# Fitting a nanobody to a Rickettsiaceae plasmid stability protein-like protein

How do you cover exposed hydrophobic side chains without stranding the polar backbone between them? That is the problem at this site on a plasmid stability protein-like protein from Rickettsiaceae, where isoleucines and aromatic rings are spread across helices, strands and loops.

Target sequence: MKYLLDTNVVSEIQKKKSNSQVAAWFSIIHSSQLYLSCITIGEIRKGISKLAKKDKIASLKLEKWLERIIIDYNERILNIDKEICEEWGELMSIDSTNAIDALIAAQAKQSNMILVTRNIKHYNMFNIKIFDPFN

Starting nanobody: QLQLVESGGGLVQAGGSLRLSCTASGRIYVSGWFRQGPGKEREFVALINYNDDPTYYADSVKGRFTISRDNAKNTLYLQMNSLKSEDTAVYYCAAFRESENALIIKFYWGKGTRVTVSS

Backbone model:
Amino acid sequence: MKYLLDTNVVSEIQKKKSNSQVAAWFSIIHSSQLYLSCITIGEIRKGISKLAKKDKIASLKLEKWLERIIIDYNERILNIDKEICEEWGELMSIDSTNAIDALIAAQAKQSNMILVTRNIKHYNMFNIKIFDPFN
Amino acid sequence: QLQLVESGGGLVQAGGSLRLSCTASGRIYVSGWFRQGPGKEREFVALINYNDDPTYYADSVKGRFTISRDNAKNTLYLQMNSLKSEDTAVYYCAAFRESENALIIKFYWGKGTRVTVSS
């Protein structure tokens, strides 16, 4: 099985003291089964850029973390191509409340992956497999 | 709701063997064993996939423990050989599968079975 992680899940598994249920699930998953959206890279970069305005030293720690994520996941970071965009359009016709959530859902659907998120109700209308590792 | 019931725990001398069983109320896919020793966090022991050859073991149990499954009986096994005092723990069966909503995946836990290894 292949898993597409949302940003909150990636953040949780990188903590020193992560949620015990998340840690238990992560302990049984091979790294080759874990995928990220390229959107997640953008969301992390947004957080780094905002933090750099307030706390430069803390932003440098997040910069190193992002560099490690890109190296570790490498080819397992999903791009957005025309097929993803067509699926995105269909999902937006169902629910357009959050275009980014629909785009991540389109990636999970096209790649036949389980979306790993704590926000099940943000995605349960898109007819995709969902797992909440915090519950 | 999927239910998991462990059995086969007990008191055993160091160097001895035990076989744990976990009977599921339904089909299981990814399944495995975890344990929690006195004053410790729950830790991974072993994993088996339903449609996959790979089995995976914690380094502390490799070569001593063997996980297996009987799909016809919905039963997961853990054969524990060459037991050590540090293997003393409550052993939990776990399964990862679809809920009643086939699109919602859940992690299911048994109640545990106690294993005590005396020296």

Every structure and outcome here is a model prediction, untested by experiment. Numbering is sequential along each chain and follows no antibody scheme. All mutations were in the binder, each set made on the best design so far, called the parent. The starting nanobody could not be placed reliably on the target.

## Trial 1: L103I/I105W

L103I/I105W, in CDR3, was predicted to reduce affinity. It shifted an aliphatic branch and introduced a large indole ring. Neither parent nor variant had a dependable binding geometry, so contacts could not explain the difference.

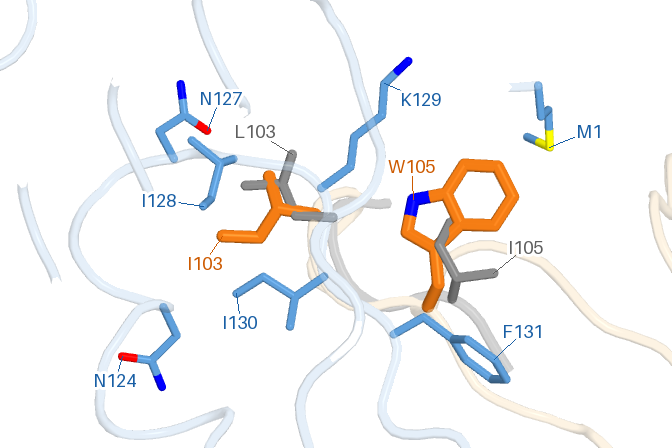
I105W and L103I (old side chains gray, new ones orange), with target residues including Asn127, Ile130 and Phe131 in blue. Only one of the repeated predictions is pictured each time, with dashes for its possible hydrogen bonds; some don't hold up in repeat predictions, and the text doesn't count them.

## Trial 2: E98Q/I105N

E98Q/I105N yielded a looser binder in the model. CDR3 lost a negative charge and traded a hydrophobic side chain for an amide. Again there was no trustworthy complex to interpret, and the starting design stayed the parent.

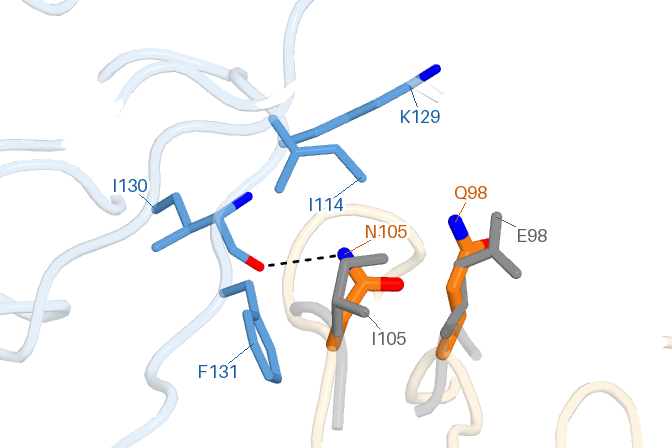
I105N and E98Q, with target Ile114, Lys129, Ile130 and Phe131.

## Trial 3: N49R/I105F

The predicted affinity of N49R/I105F rose far above the parent's, and both mutations were carried forward. A defined complex now appeared. Binder Phe105 lay against target Ile114, Lys129 and Phe131, and its backbone hydrogen-bonded to that of target Ile130. In CDR2, Arg49 bonded to the backbone of target Ile28.

A phenyl ring plausibly suited this patch of aliphatic and aromatic carbon, while arginine had the reach to donate to a backbone carbonyl. The mutations arrived together, so neither could take sole credit.

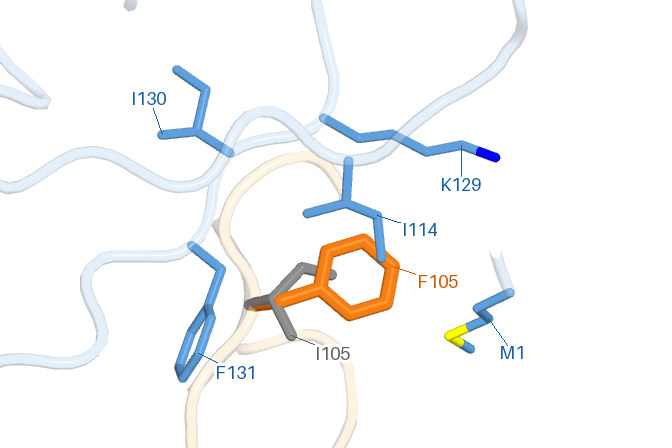
I105F, with target Met1, Ile114, Lys129, Ile130 and Phe131.

## Trial 4: D53G/A102G

The modelled interface for D53G/A102G was likely worse than the parent's. Neither position, in CDR2 and CDR3 respectively, touched the target consistently before or after, although binder framework residue Phe34 lost contact with target Ile28. The glycines may have made the loops more flexible and costlier to order.

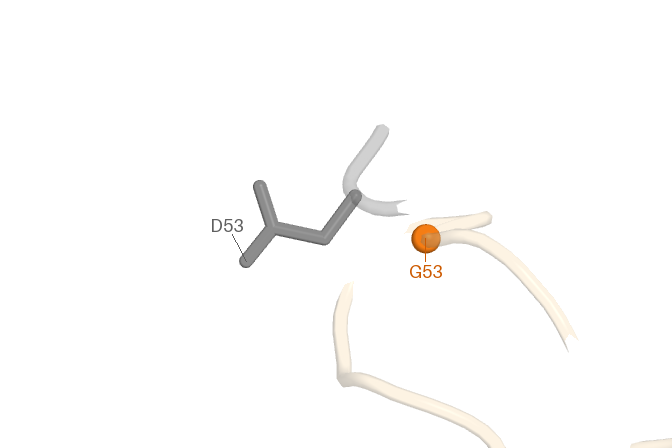
D53G, with no target residue near enough to be drawn.

## Trial 5: F96D/L103W/F105Y

In mutant F96D/L103W/F105Y, predicted binding was greatly diminished, and the complex became uncertain. In the parent, Phe96 had rested against target Tyr3, Trp25 and Phe131. Binder Leu103 had met target Asn127 and Ile128 and paired its backbone with target Ile130.

Putting a carboxylate among those aromatic rings probably carried a steep desolvation cost, though the other mutations could also have contributed.

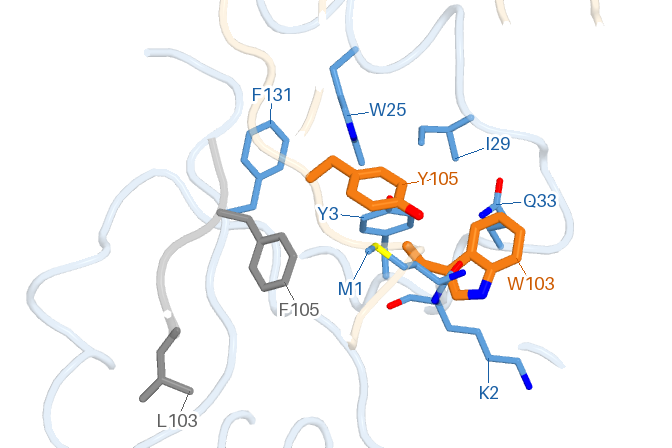
L103W and F105Y laid onto the parent's pose, with target residues including Tyr3, Trp25 and Phe131.

## Trial 6: V30A/F105T/F107L

The size-reducing set V30A/F105T/F107L sharply weakened computed binding and left no reliable placement. In the parent, Val30 of CDR1 had only grazed target Ile28, whereas binder Phe107 had covered target Ile28 and Phe131. Removing that ring along with the one at binder position 105 probably stripped away too much hydrophobic surface.

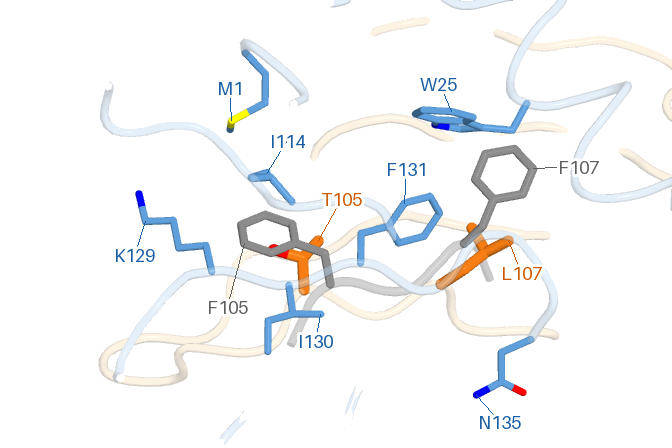
F105T and F107L, with target residues including Trp25, Ile114 and Phe131.

## Trial 7: L47Y/R97A/N101T

L47Y/R97A/N101T was predicted to enhance affinity greatly and became the parent. At the start of CDR2, Leu47 had touched only target Ile28, while Tyr47 also reached target Ser27. Binder Tyr29, Val30 and Phe34 gained contacts with target Met1, Ile28 and Ser27 respectively, although binder Arg49 lost its hydrogen bond.

Broader coverage of the target helix may have helped. CDR3 positions 97 and 101 made no lasting target contact in either form, but could have acted through loop shape or charge.

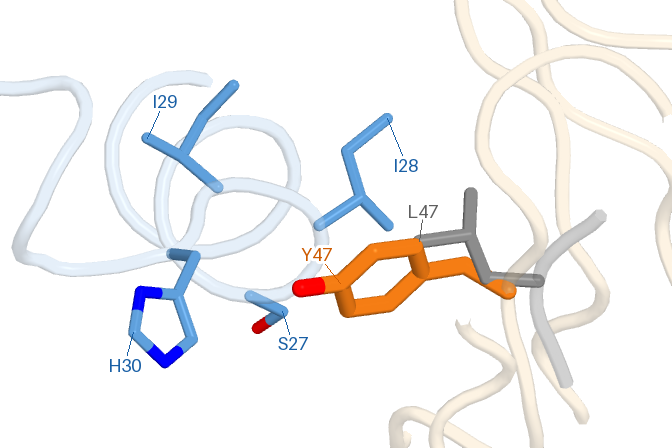
L47Y, with target Ser27, Ile28, Ile29 and His30.

## Trial 8: Y47L/T55A

Y47L/T55A yielded a binder expected to hold less tightly. Binder Leu47 kept target Ile28 but gave up target Ser27, which also slipped away from binder Phe34 and Phe44. Position 55 in CDR2 stayed off the interface, so thinner coverage of the helix seemed the likelier cause.

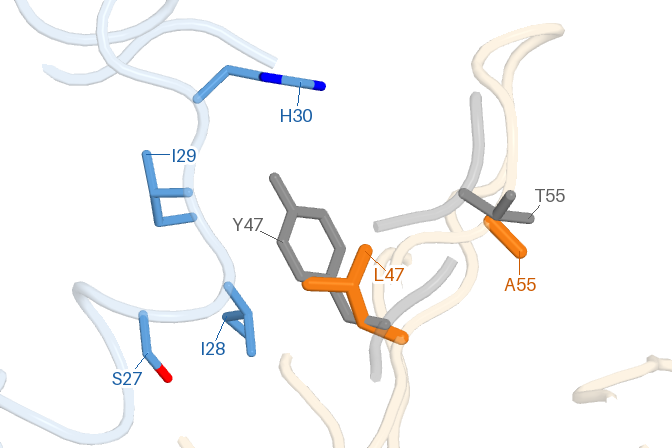
Y47L and T55A, with target Ser27 through His30.

## Trial 9: Y47L/T55A/F105Y

The computed affinity of Y47L/T55A/F105Y sank below the parent's. Target Ser27 again lost touch with binder residues 47 and 34. Binder Tyr105 reproduced the phenylalanine's contacts with target Met1, Ile114, Lys129 and Phe131 and kept the backbone bond, but its hydroxyl found no hydrogen-bond partner on the target.

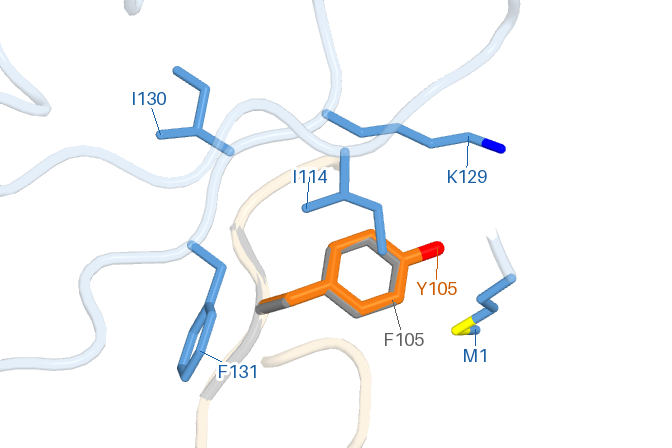
F105Y, with target Met1, Ile114 and Lys129 through Phe131.

## Trial 10: V30I/Y47L

For V30I/Y47L, the modelled interface was likely poorer than the parent's. Binder Val30 had sat against target Ile28, while the longer isoleucine merely brushed target Tyr3, Ile28 and Ile29. Binder residues 34, 44 and 47 all let go of target Ser27. The hydrogen bond from binder Arg49 returned, evidently without making up the difference.

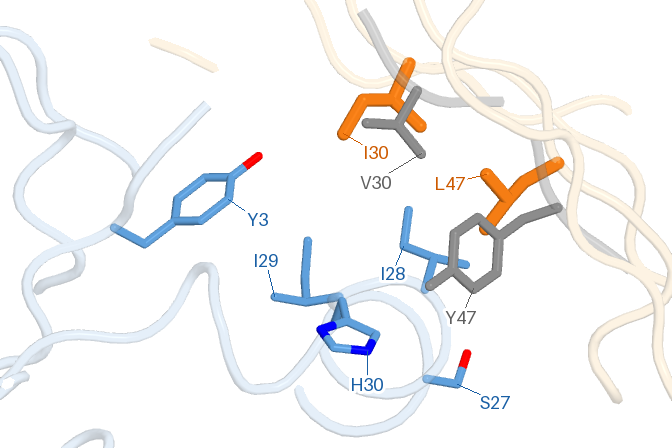
Y47L and V30I, with target Tyr3 and Ser27 through His30.

## Trial 11: K106V/F107W

Mutant K106V/F107W showed severely diminished binding in the model and no longer docked convincingly. Binder Lys106 had only skimmed target Phe131, but binder Phe107 had nestled among target Ala24, Trp25, Ile28 and Phe131. An indole may have been too large for that space, although the neighbouring valine could also have disturbed CDR3.

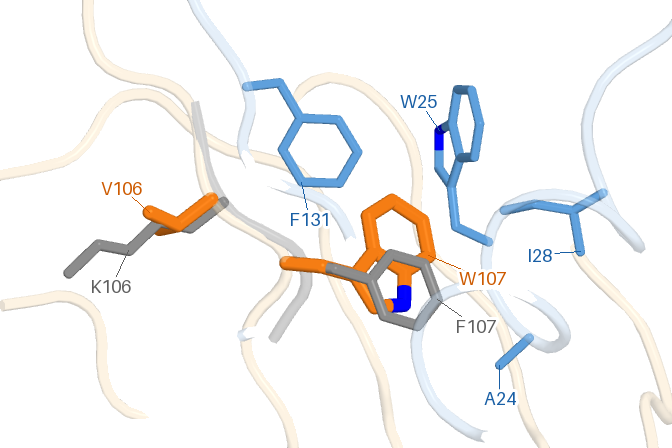
F107W and K106V, with target Ala24, Trp25, Ile28 and Phe131.

## Trial 12: Y47L/K106R

The double mutation Y47L/K106R weakened predicted binding. Binder Arg106 kept the positive charge and, like lysine, made only glancing contact with target Phe131. The clearer change was on the helix, where target Ser27 lost binder residues 34, 44 and 47, even as binder Arg49 regained its bond.

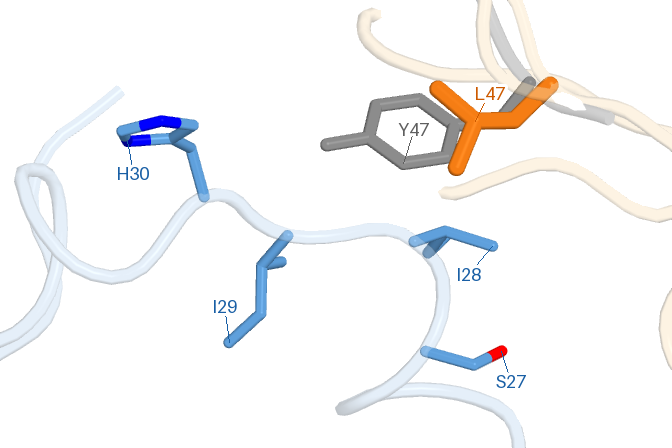
Y47L, with target Ser27, Ile28, Ile29 and His30.

## Trial 13: Y47L/F105Y

Y47L/F105Y was an affinity-reducing change in the model. Binder Tyr105 kept the existing contacts, while binder residues 47 and 34 parted from target Ser27. This echoed trial 9 with binder Thr55 intact, so that decline did not require T55A.

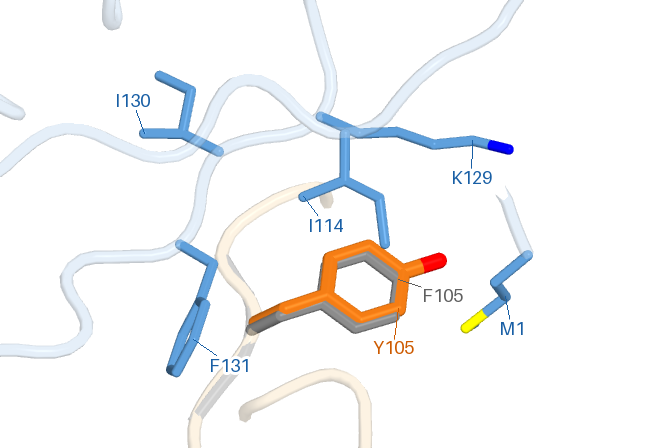
F105Y, with target Met1, Ile114, Lys129, Ile130 and Phe131.

## Trial 14: V30I/Y47L/F105Y

V30I/Y47L/F105Y gave a binder predicted to be looser than the parent, which was still the trial 7 design. Binder Ile30 made no consistent contact, and binder Tyr105 no longer reached target Met1. As in trial 10, the contacts with target Ser27 disappeared while binder Arg49 recovered its hydrogen bond.

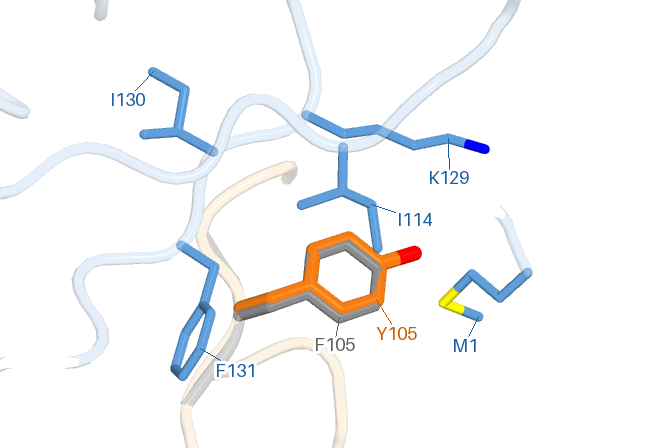
F105Y, shown with target Met1, Ile114 and Lys129 through Phe131.

## Trial 15: Y29V/Y47V

The expected affinity of Y29V/Y47V rose above the parent's, and both mutations were kept. In CDR1, Val29 still touched target Met1. Binder Val47 held target Ile28 but not Ser27, and binder Arg49 bonded to the backbone of target Ile28 again.

Reaching target Ser27 from position 47 was therefore not essential. Compact, beta-branched valine may have suited the binder's strand better than leucine, or the gain may have come from Y29V. The contacts did not settle it.

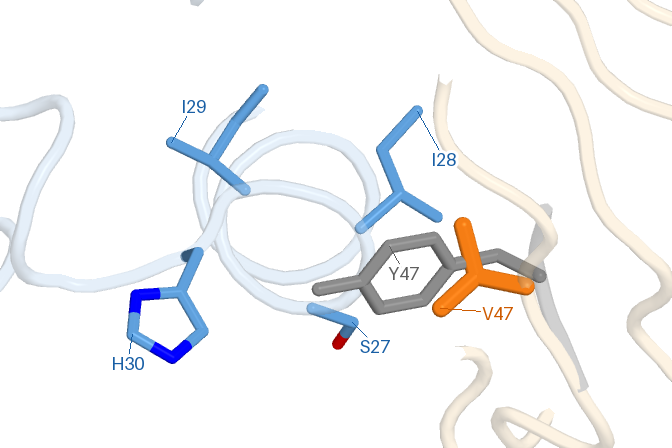
Y47V, with target Ser27, Ile28, Ile29 and His30.

## Trial 16: V47L/R49Y

The computed interface for V47L/R49Y was far worse than the parent's. Binder Tyr49 kept the bond to the target Ile28 backbone and added one to target Gln33, but lacked arginine's contact with target His30. Although binder Leu47 still touched target Ile28, binder Val30 and Phe44 lost it, and Phe44 also left target Ser27. The lost packing probably outweighed the new hydrogen bond.

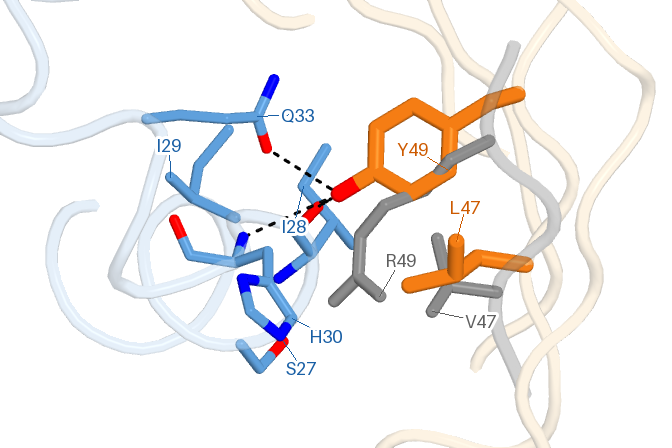
R49Y and V47L, with target Ser27 through His30 and Gln33.

## Trial 17: I104P/F105Y

In mutant I104P/F105Y, predicted binding was greatly diminished. Binder Pro104 still met target Ile120 and Ile130, and binder Tyr105 retained the phenylalanine's contacts. Binder Leu103, however, lost both target Asn127 and its backbone bond to target Ile130. Proline restricts the backbone of the residue before it, which could explain this, though it was not tried alone.

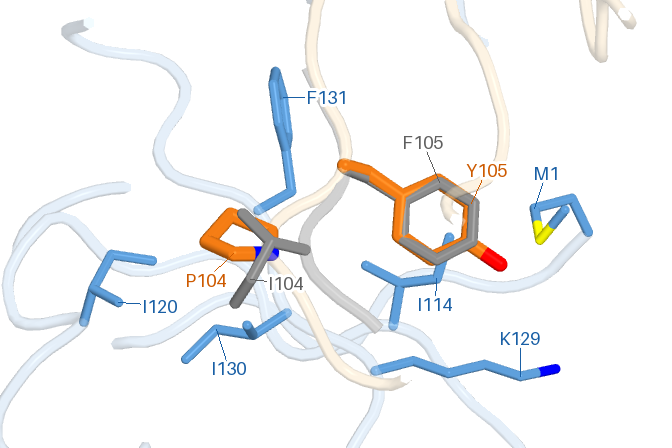
F105Y and I104P, with target residues including Ile114, Ile120, Ile130 and Phe131.

## What this target wants from a binder

The best design came from trial 15. It carried Y29V/L47V/N49R/R97A/N101T/I105F relative to the start and was predicted to bind far better, with a confidently modelled interface.

Final sequence: QLQLVESGGGLVQAGGSLRLSCTASGRIVVSGWFRQGPGKEREFVAVIRYNDDPTYYADSVKGRFTISRDNAKNTLYLQMNSLKSEDTAVYYCAAFAESETALIFKFYWGKGTRVTVSS

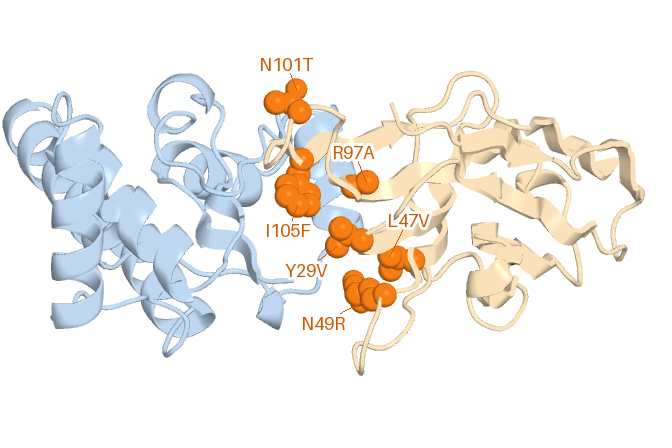
The final complex, with the target pale blue, the binder pale orange and side chains that differ from the start as orange spheres.

The predictions favor a hydrophobic CDR3 that also satisfies the target's backbone. Binder Phe96, Phe105 and Phe107 surround target Phe131, with aliphatic Leu103 and Ile104 alongside, while the backbones of binder residues 103 and 105 pair with target Ile130.

On the target helix, they favor enclosing Ile28 with compact binder Val30 and Val47 and aromatic Phe34 and Phe44, with binder Trp109 against target Ala24. Tyrosine also served at binder position 47. Binder Arg49 offers a long hydrogen-bond donor, though its bond appeared in winners and losers alike.

The predictions disfavor leucine at binder position 47, isoleucine at 30, tyrosine at 49, proline at 104, glycines at 53 and 102, and the replacements tried for the CDR3 phenylalanines. Each was tested alongside other mutations, so these are cautions drawn from combinations. Overall, the models favor preserving close hydrophobic packing and backbone pairing over adding bulk or polar groups to CDR3.